Editing a nanobody against a bacterial PTS EIIB type-2 domain-containing protein

The target is a bacterial PTS EIIB type-2 domain-containing protein, or possibly one domain of it: MAWEETPKPIFFERNTMSSIEAADVKKICLACEAGAGSSLMVKNSLIKKAKKAGLEVEIVHSPATQIPSDADIVVTHQGLAGVAKQSAPDNAVLIQYIMFMNDPSLNKLIKDLAEGNTITST

The starting nanobody, numbered sequentially along its chain, is: EVQLVESGGGLVQPGGSLRLSCAASGFTFRLYNMAWFRQAPGKEREFVAESPPGGPPKYGASVVGRFTMSRDDSKNTVYLQMNSLRAEDTAVYYCAARFFLDEGGPYEYWGQGTLVTVSS

The predicted pose of the binder on its target:
Amino acid sequence: MAWEETPKPIFFERNTMSSIEAADVKKICLACEAGAGSSLMVKNSLIKKAKKAGLEVEIVHSPATQIPSDADIVVTHQGLAGVAKQSAPDNAVLIQYIMFMNDPSLNKLIKDLAEGNTITST
Amino acid sequence: EVQLVESGGGLVQPGGSLRLSCAASGFTFRLYNMAWFRQAPGKEREFVAESPPGGPPKYGASVVGRFTMSRDDSKNTVYLQMNSLRAEDTAVYYCAARFFLDEGGPYEYWGQGTLVTVSS
């Protein structure tokens, strides 16, 4: 054969519209900078909100370079999104937050889980 | 589809009482902050009462002591018991709903309202 298929052009894949149904979510990973105490505060807040909403999801905390392969949703600060995307499972939904307290994206995540909605990467 | 349907409005004499109901569907009612608002002709919409999930109701200053809000999560229904009614209570009364994490933000769902007229 005289021709090999050419490699696809190199370009950044923009945020794919990854999505997951609330009922399929079992594990949420809060991805952080190594040793960052502020991410623990966000994790604990998220756990409290999930419990109040009656959700049965596992919420774990890991460095953004070491996201578990079974994470369904990856939650990370906007500034770590690039690192988290490289480490996250290909099919994981990414939720980015900015504020350490009452972040709208995290509150929407809890709402979508509680209401049985589709959850889409931010 | 979300629906909020108010009922129980009508004509009542000053000093009288009415009980309003709001039947809700299409959302997870137990997780919503439920509220009553009213709007009199030519006036801005006024907060009347709200009932957060699992907490006591709060009231507007103009109605505290006269109105009692309650909710029944098993029936997806809120109530407003209005006692000692005055002419200035004449308004269209609206039921509204807001998810418990959206405190301080706008109410997302609204009913069409029920008219209360307090007149001799």

Every structure and binding outcome described here is a computed prediction, and none has been measured.

1. In CDR1 of the binder, F27 grazes target E115, while Y32 rests against that glutamate and hydrogen bonds to it. How does F27Y+Y32T compare with the starting design? It is strongly disfavored by the calculation, so the start remains the incumbent. The candidate has no reliable placement on the target. Threonine may be too short to replace the tyrosine at E115, although F27Y could share the blame.

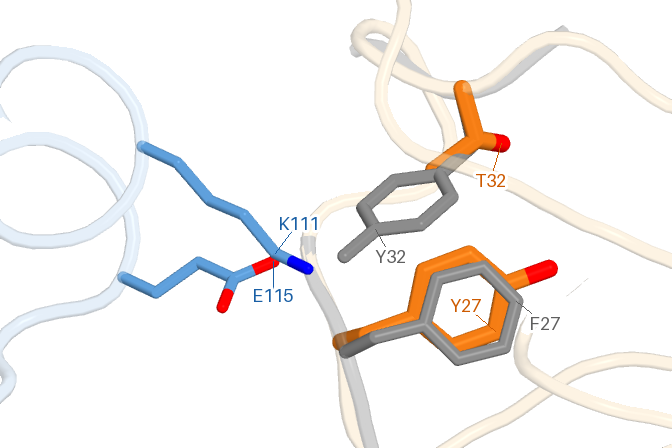
F27Y+Y32T near target K111 and E115, with old side chains in gray, new ones in orange and target residues in blue. Here and below, any dashes link polar atoms that lie close in one sampled model; the text goes by what most predictions agree on, which may be fewer bonds.

2. In CDR3, F99 lies against target K111, and F100 against target K52 and A53. What follows from F99L+F100L? Predicted affinity decreases. L99 still meets K111, but L100 only brushes K52, and the binder shifts. Binder T28 gains contact with target E115 and binder R30 with target A114, while Y32 loses its hold on E115 and binder E108 loses its salt bridge to K111. Leucines probably cover this surface less fully than the aromatic rings.

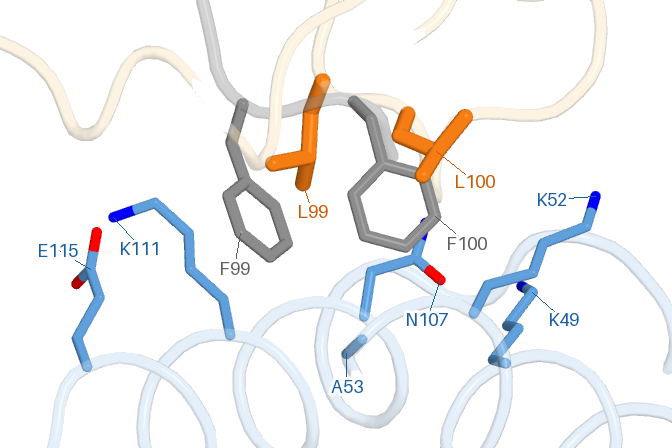
F99L+F100L with target K49, K52, A53, N107, K111 and E115.

3. Neither G54 nor K58, both in CDR2, makes lasting contact with the target. What does G54D+K58N do? The calculation favors it, and both edits enter the incumbent. D54 forms a salt bridge with target K52, N58 makes no steady contact, and binder T28 gains a hydrogen bond to target E115. Adding an acid and removing a base may suit this lysine-rich site, but the gain cannot be assigned to either edit alone.

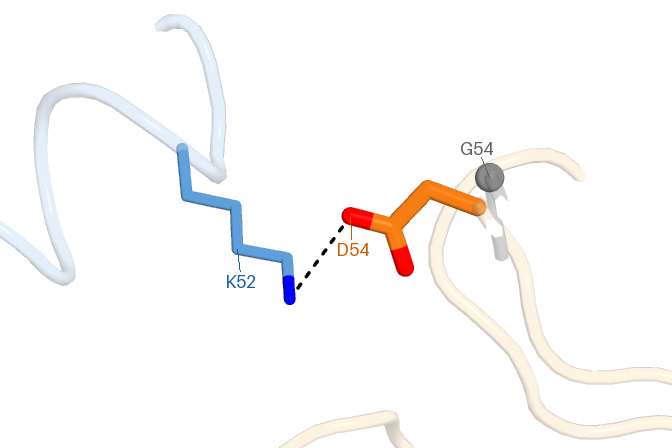
G54D beside target K52.

4. Binder F100 covers target K52 and A53, and E108, also in CDR3, forms a salt bridge with target K111. How does F100M+E108K fare? This candidate is disfavored by the calculation. M100 keeps both of the ring's partners, but K108 has no steady contact, and binder R30 and L31 let go of A53, even as T28 settles against target E115. Repulsion between K108 and K111 is one plausible cause, and a poorer fit of the flexible methionine is another.

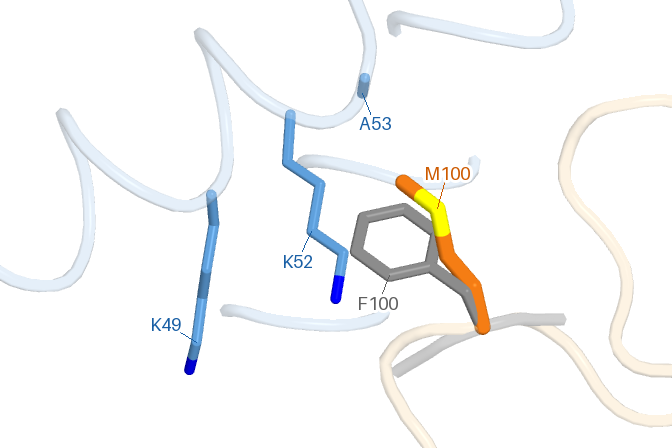
F100M with target K49, K52 and A53.

5. T28 in CDR1 hydrogen bonds to the backbone of target A114 and to target E115, while F99 leans on target I110 and K111. Where does T28L+F99K lead? Predicted affinity decreases sharply, and no dependable binding arrangement emerges. Lysine at 99 would replace a nonpolar ring with a positive charge beside K111, which is a likely problem. The effect of leucine at 28 cannot be separated from it.

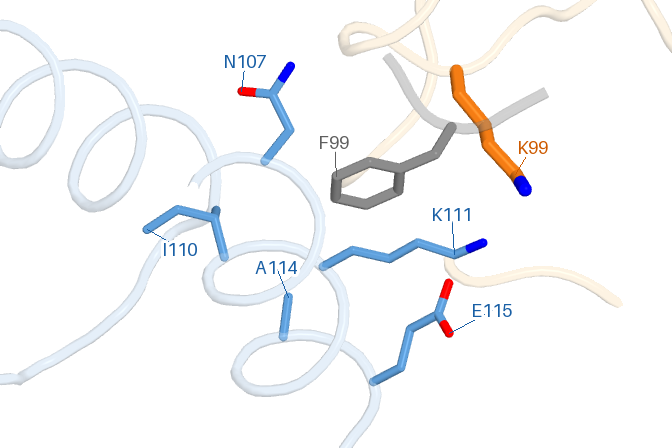
F99K among target N107, I110, K111, A114 and E115.

6. Binder T28 bonds to target E115 through both its side chain and its main chain, and also to the backbone of target A114. What happens with T28K alone? Predicted affinity increases, and this candidate becomes the incumbent. K28 keeps the main-chain bond to E115, gives up the other hydrogen bonds, and lies against A114 and E115. The long side chain probably repays the loss through packing. Its charge may also suit the nearby glutamate, though no salt bridge appears.

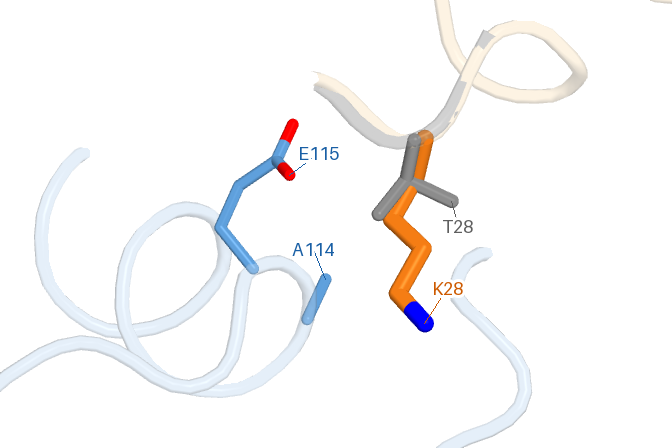
T28K beside target A114 and E115.

7. L101 in CDR3 touches target K49, N107 and I110, and its backbone hydrogen bonds to N107. Binder E108 pairs with target K111. What is the effect of L101I+E108Q? The calculation strongly disfavors it. I101 touches the same residues but lacks the backbone bond, and Q108 only skims K111. A new contact between binder F99 and target A114 does not compensate. Isoleucine branches close to the main chain and may disturb the loop's fit at N107, with the lost salt bridge possibly adding to the cost.

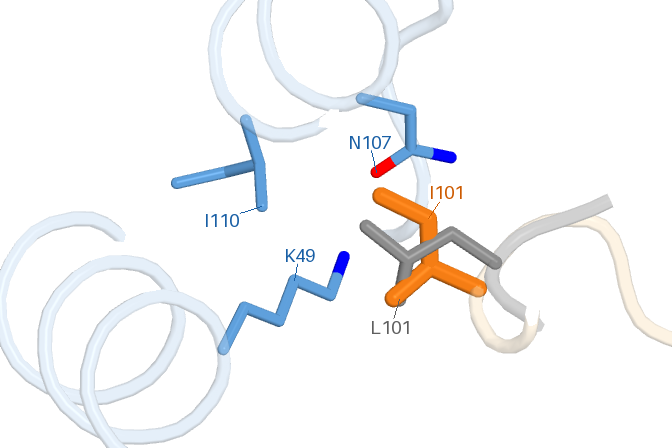
L101I with target K49, N107 and I110.

8. Binder F99 sits on target I110 and K111, and F100 on target K52 and A53. How is F99M+F100S judged? There is a large decrease in predicted affinity, and the binder cannot be placed with confidence. Serine offers little nonpolar surface and methionine lacks a flat ring, so together they probably remove much of the packing that seats CDR3.

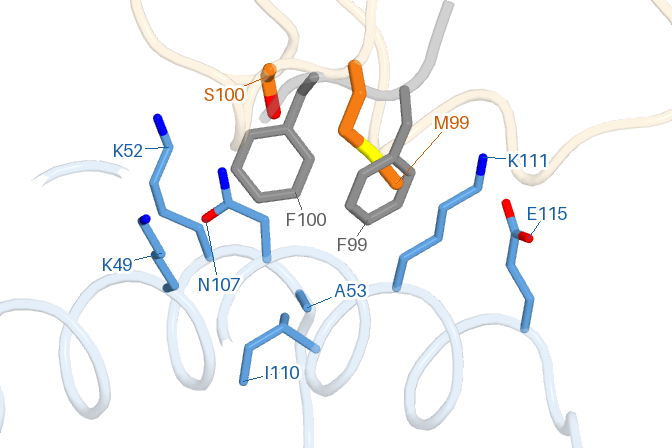
F99M+F100S with target K49, K52, A53, N107, I110, K111 and E115.

9. Binder K28 lies along target A114 and E115 and bonds to E115 through its backbone, whereas P57 in CDR2 has no steady partner. What comes of K28P+P57T? The pair is disfavored by the calculation. P28 retains only the packing against E115, T57 finds no partner, and binder F100 loses target A53. Proline has no backbone NH to donate, which plausibly explains the missing hydrogen bond, though P57T may also matter.

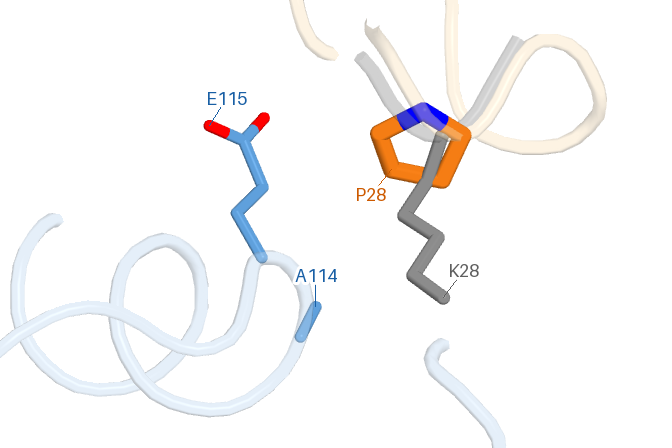
K28P beside target A114 and E115.

10. N33 in CDR1 has no lasting target contact, while binder L101 meets target K49, N107 and I110, with a backbone bond to N107. Which way does N33D+L101A move the prediction? Predicted affinity increases, and both edits are carried forward. A101 gives up I110 but keeps the rest, including the bond, and D33 makes no steady contact. Binder F100 now reaches K49, F99 reaches target A114, and K28 hydrogen bonds to the A114 backbone. A smaller residue at 101 may let its neighbors settle closer, or the added acid may complement the target's lysines from a distance.

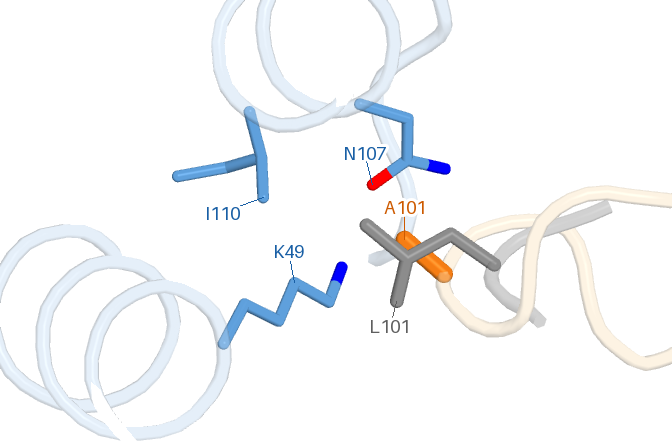
L101A with target K49, N107 and I110.

11. Binder P53 in CDR2 has no regular contact, and E108 holds its salt bridge to target K111. What does P53V+E108Y yield? Predicted affinity is essentially unchanged, and the incumbent stays. V53 grazes target K52, Y108 grazes K111, and binder Y32 gains packing against target E115. The salt bridge seems dispensable here, perhaps because the new packing offsets its loss.

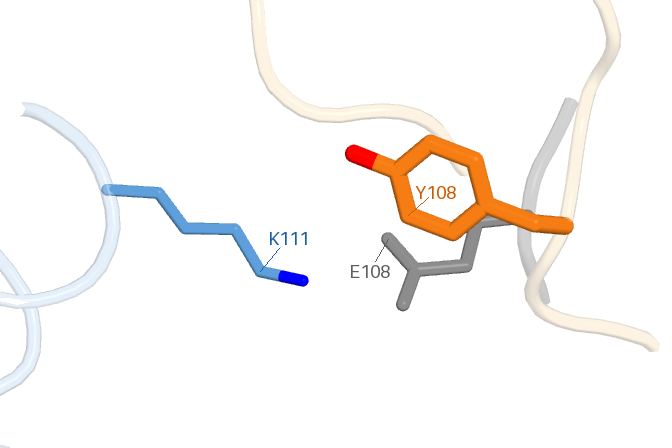
E108Y beside target K111.

12. Binder P52 in CDR2 likewise lacks a steady partner. What if it changes along with the glutamate that pairs with target K111, in P52R+E108Y? The calculation has no clear preference, so neither edit is kept. R52 makes no lasting contact, Y108 only brushes K111, and binder Y32 again rests against target E115. The repeated pattern suggests that position 108 tolerates tyrosine.

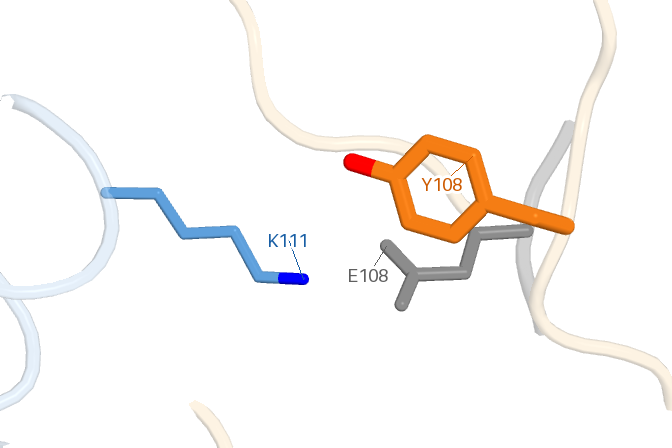
E108Y and target K111 in this candidate.

13. Binder Y32 hydrogen bonds to target E115, and F100 now spans target K49, K52 and A53. How does Y32K+F100D turn out? It is heavily disfavored by the calculation, with no trustworthy pose to inspect. Each new charge looks complementary to its target neighbors, but exposed ion pairs compete with water and probably cannot replace the fit of the aromatic side chains.

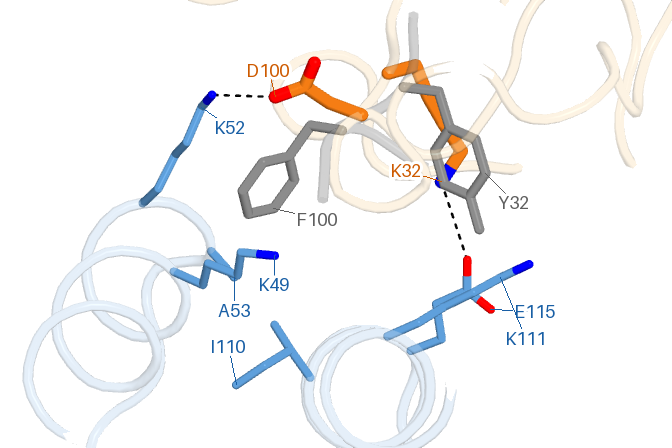
Y32K+F100D with target K49, K52, A53, I110, K111 and E115.

14. Within CDR1, L31 rests on target A53 and Y32 bonds to target E115. What should be expected of L31Q+Y32V? Predicted affinity decreases steeply, and the binder's position becomes uncertain. Glutamine makes a nonpolar contact polar, and valine has no hydroxyl to offer E115. Either change could loosen the loop's grip.

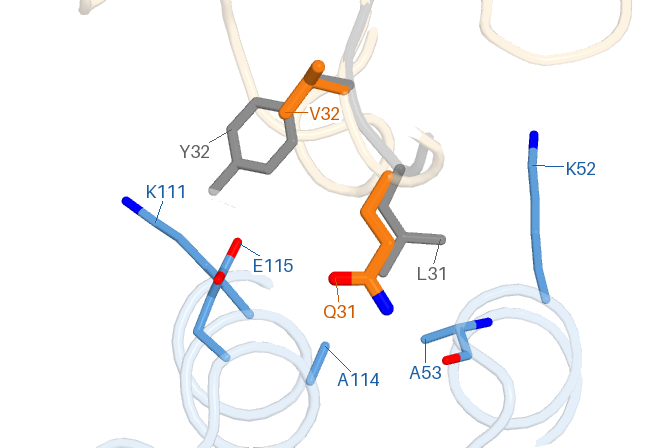
L31Q+Y32V, laid onto the earlier design's pose, with target K52, A53, K111, A114 and E115.

15. In the incumbent, binder D54 now makes only glancing contact with target K52. What does the reversion D54G do? Predicted affinity holds about level, and the incumbent keeps D54. The glycine has no steady contact. The aspartate apparently contributes little in this background, whatever its salt bridge offered earlier.

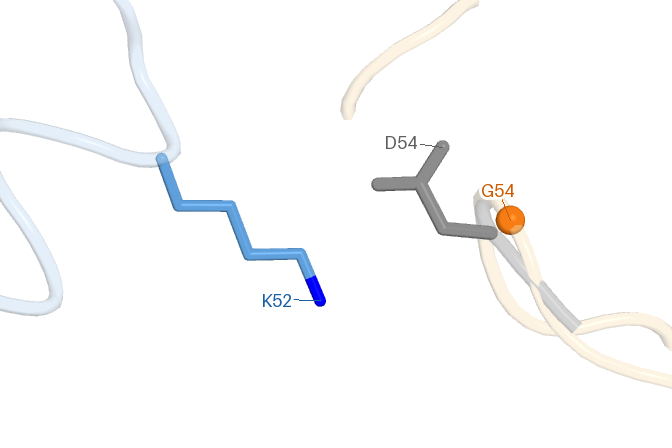
D54G beside target K52.

16. Binder K28 packs against and hydrogen bonds to target A114 and E115, while F100 covers target K49, K52 and A53. How does K28R+F100E compare? The calculation disfavors it by a wide margin. R28 preserves most of the lysine's contacts. E100 touches K52 and forms a salt bridge with it but loses K49 and A53, and binder A101 also loses K49. The missing ring is the likelier cause, suggesting that broad coverage matters more here than charge pairing.

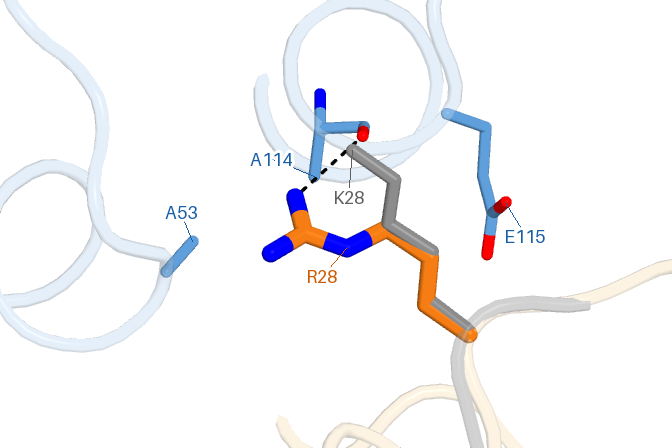
K28R with target A53, A114 and E115.

17. In CDR1, F27 only skims target E115, and R30 only skims target A53. What is the result of F27S+R30A? Predicted affinity decreases. S27 still grazes E115, and A30 has no steady contact. These small differences do not explain the outcome, though the original residues may help shape the loop.

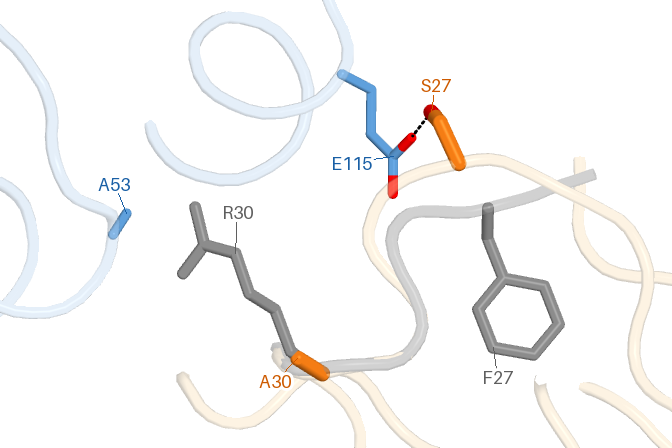
F27S+R30A with target A53 and E115.

18. Binder F100 lies over target K49, K52 and A53, and A101 touches target K49 and N107, bonding to the latter through its backbone. Where does F100D+A101L land? It is strongly disfavored by the calculation, and no credible pose is found. Earlier incumbents accommodate leucine at 101, so suspicion falls mainly on the aspartate, although the reversion may carry its own cost.

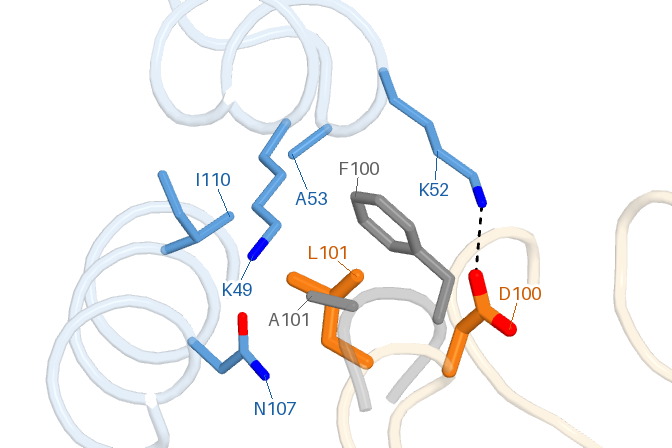
F100D+A101L with target K49, K52, A53, N107 and I110.

The best design overall is candidate 10, which carries T28K+N33D+G54D+K58N+L101A and is strongly favored over the start by the calculation. Its sequence is: EVQLVESGGGLVQPGGSLRLSCAASGFKFRLYDMAWFRQAPGKEREFVAESPPDGPPNYGASVVGRFTMSRDDSKNTVYLQMNSLRAEDTAVYYCAARFFADEGGPYEYWGQGTLVTVSS

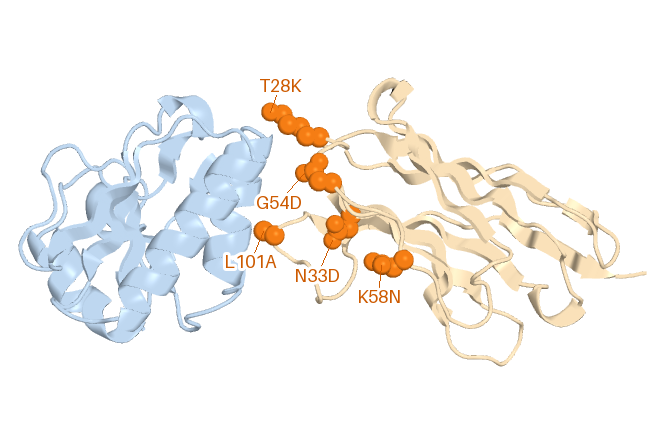
The final complex, with the target in pale blue, the binder in pale orange and side chains that differ from the start as orange spheres.

In this confidently modelled interface, CDR1 and CDR3 engage a largely helical surface on the target. The predictions favor aromatic rings at binder positions 99 and 100, with F99 on target I110, K111 and A114, and F100 on target K49, K52 and A53. Lysines have long hydrocarbon stems, so even this positively charged site offers nonpolar surface. At binder position 101, the favored design has a small residue that preserves the backbone bond to target N107. Binder D102 also hydrogen bonds to N107, and binder Y109 and E108 engage target K111, although tyrosine appears acceptable at 108.

In CDR1, the predictions favor lysine at 28, the only gain traced to a single edit, lying along target A114 and E115 with its backbone free to hydrogen bond. They also favor keeping nonpolar L31 on target A53 and Y32 within bonding reach of E115. CDR2 seems to supply little direct contact.

The calculation disfavors candidates that replace the rings at binder positions 32, 99 or 100, even with a complementary charge. It also disfavors those with proline at 28, isoleucine at 101, lysine at 108, or small residues at both 27 and 30. Each of these warnings comes from paired edits, so the share belonging to any one residue remains an inference.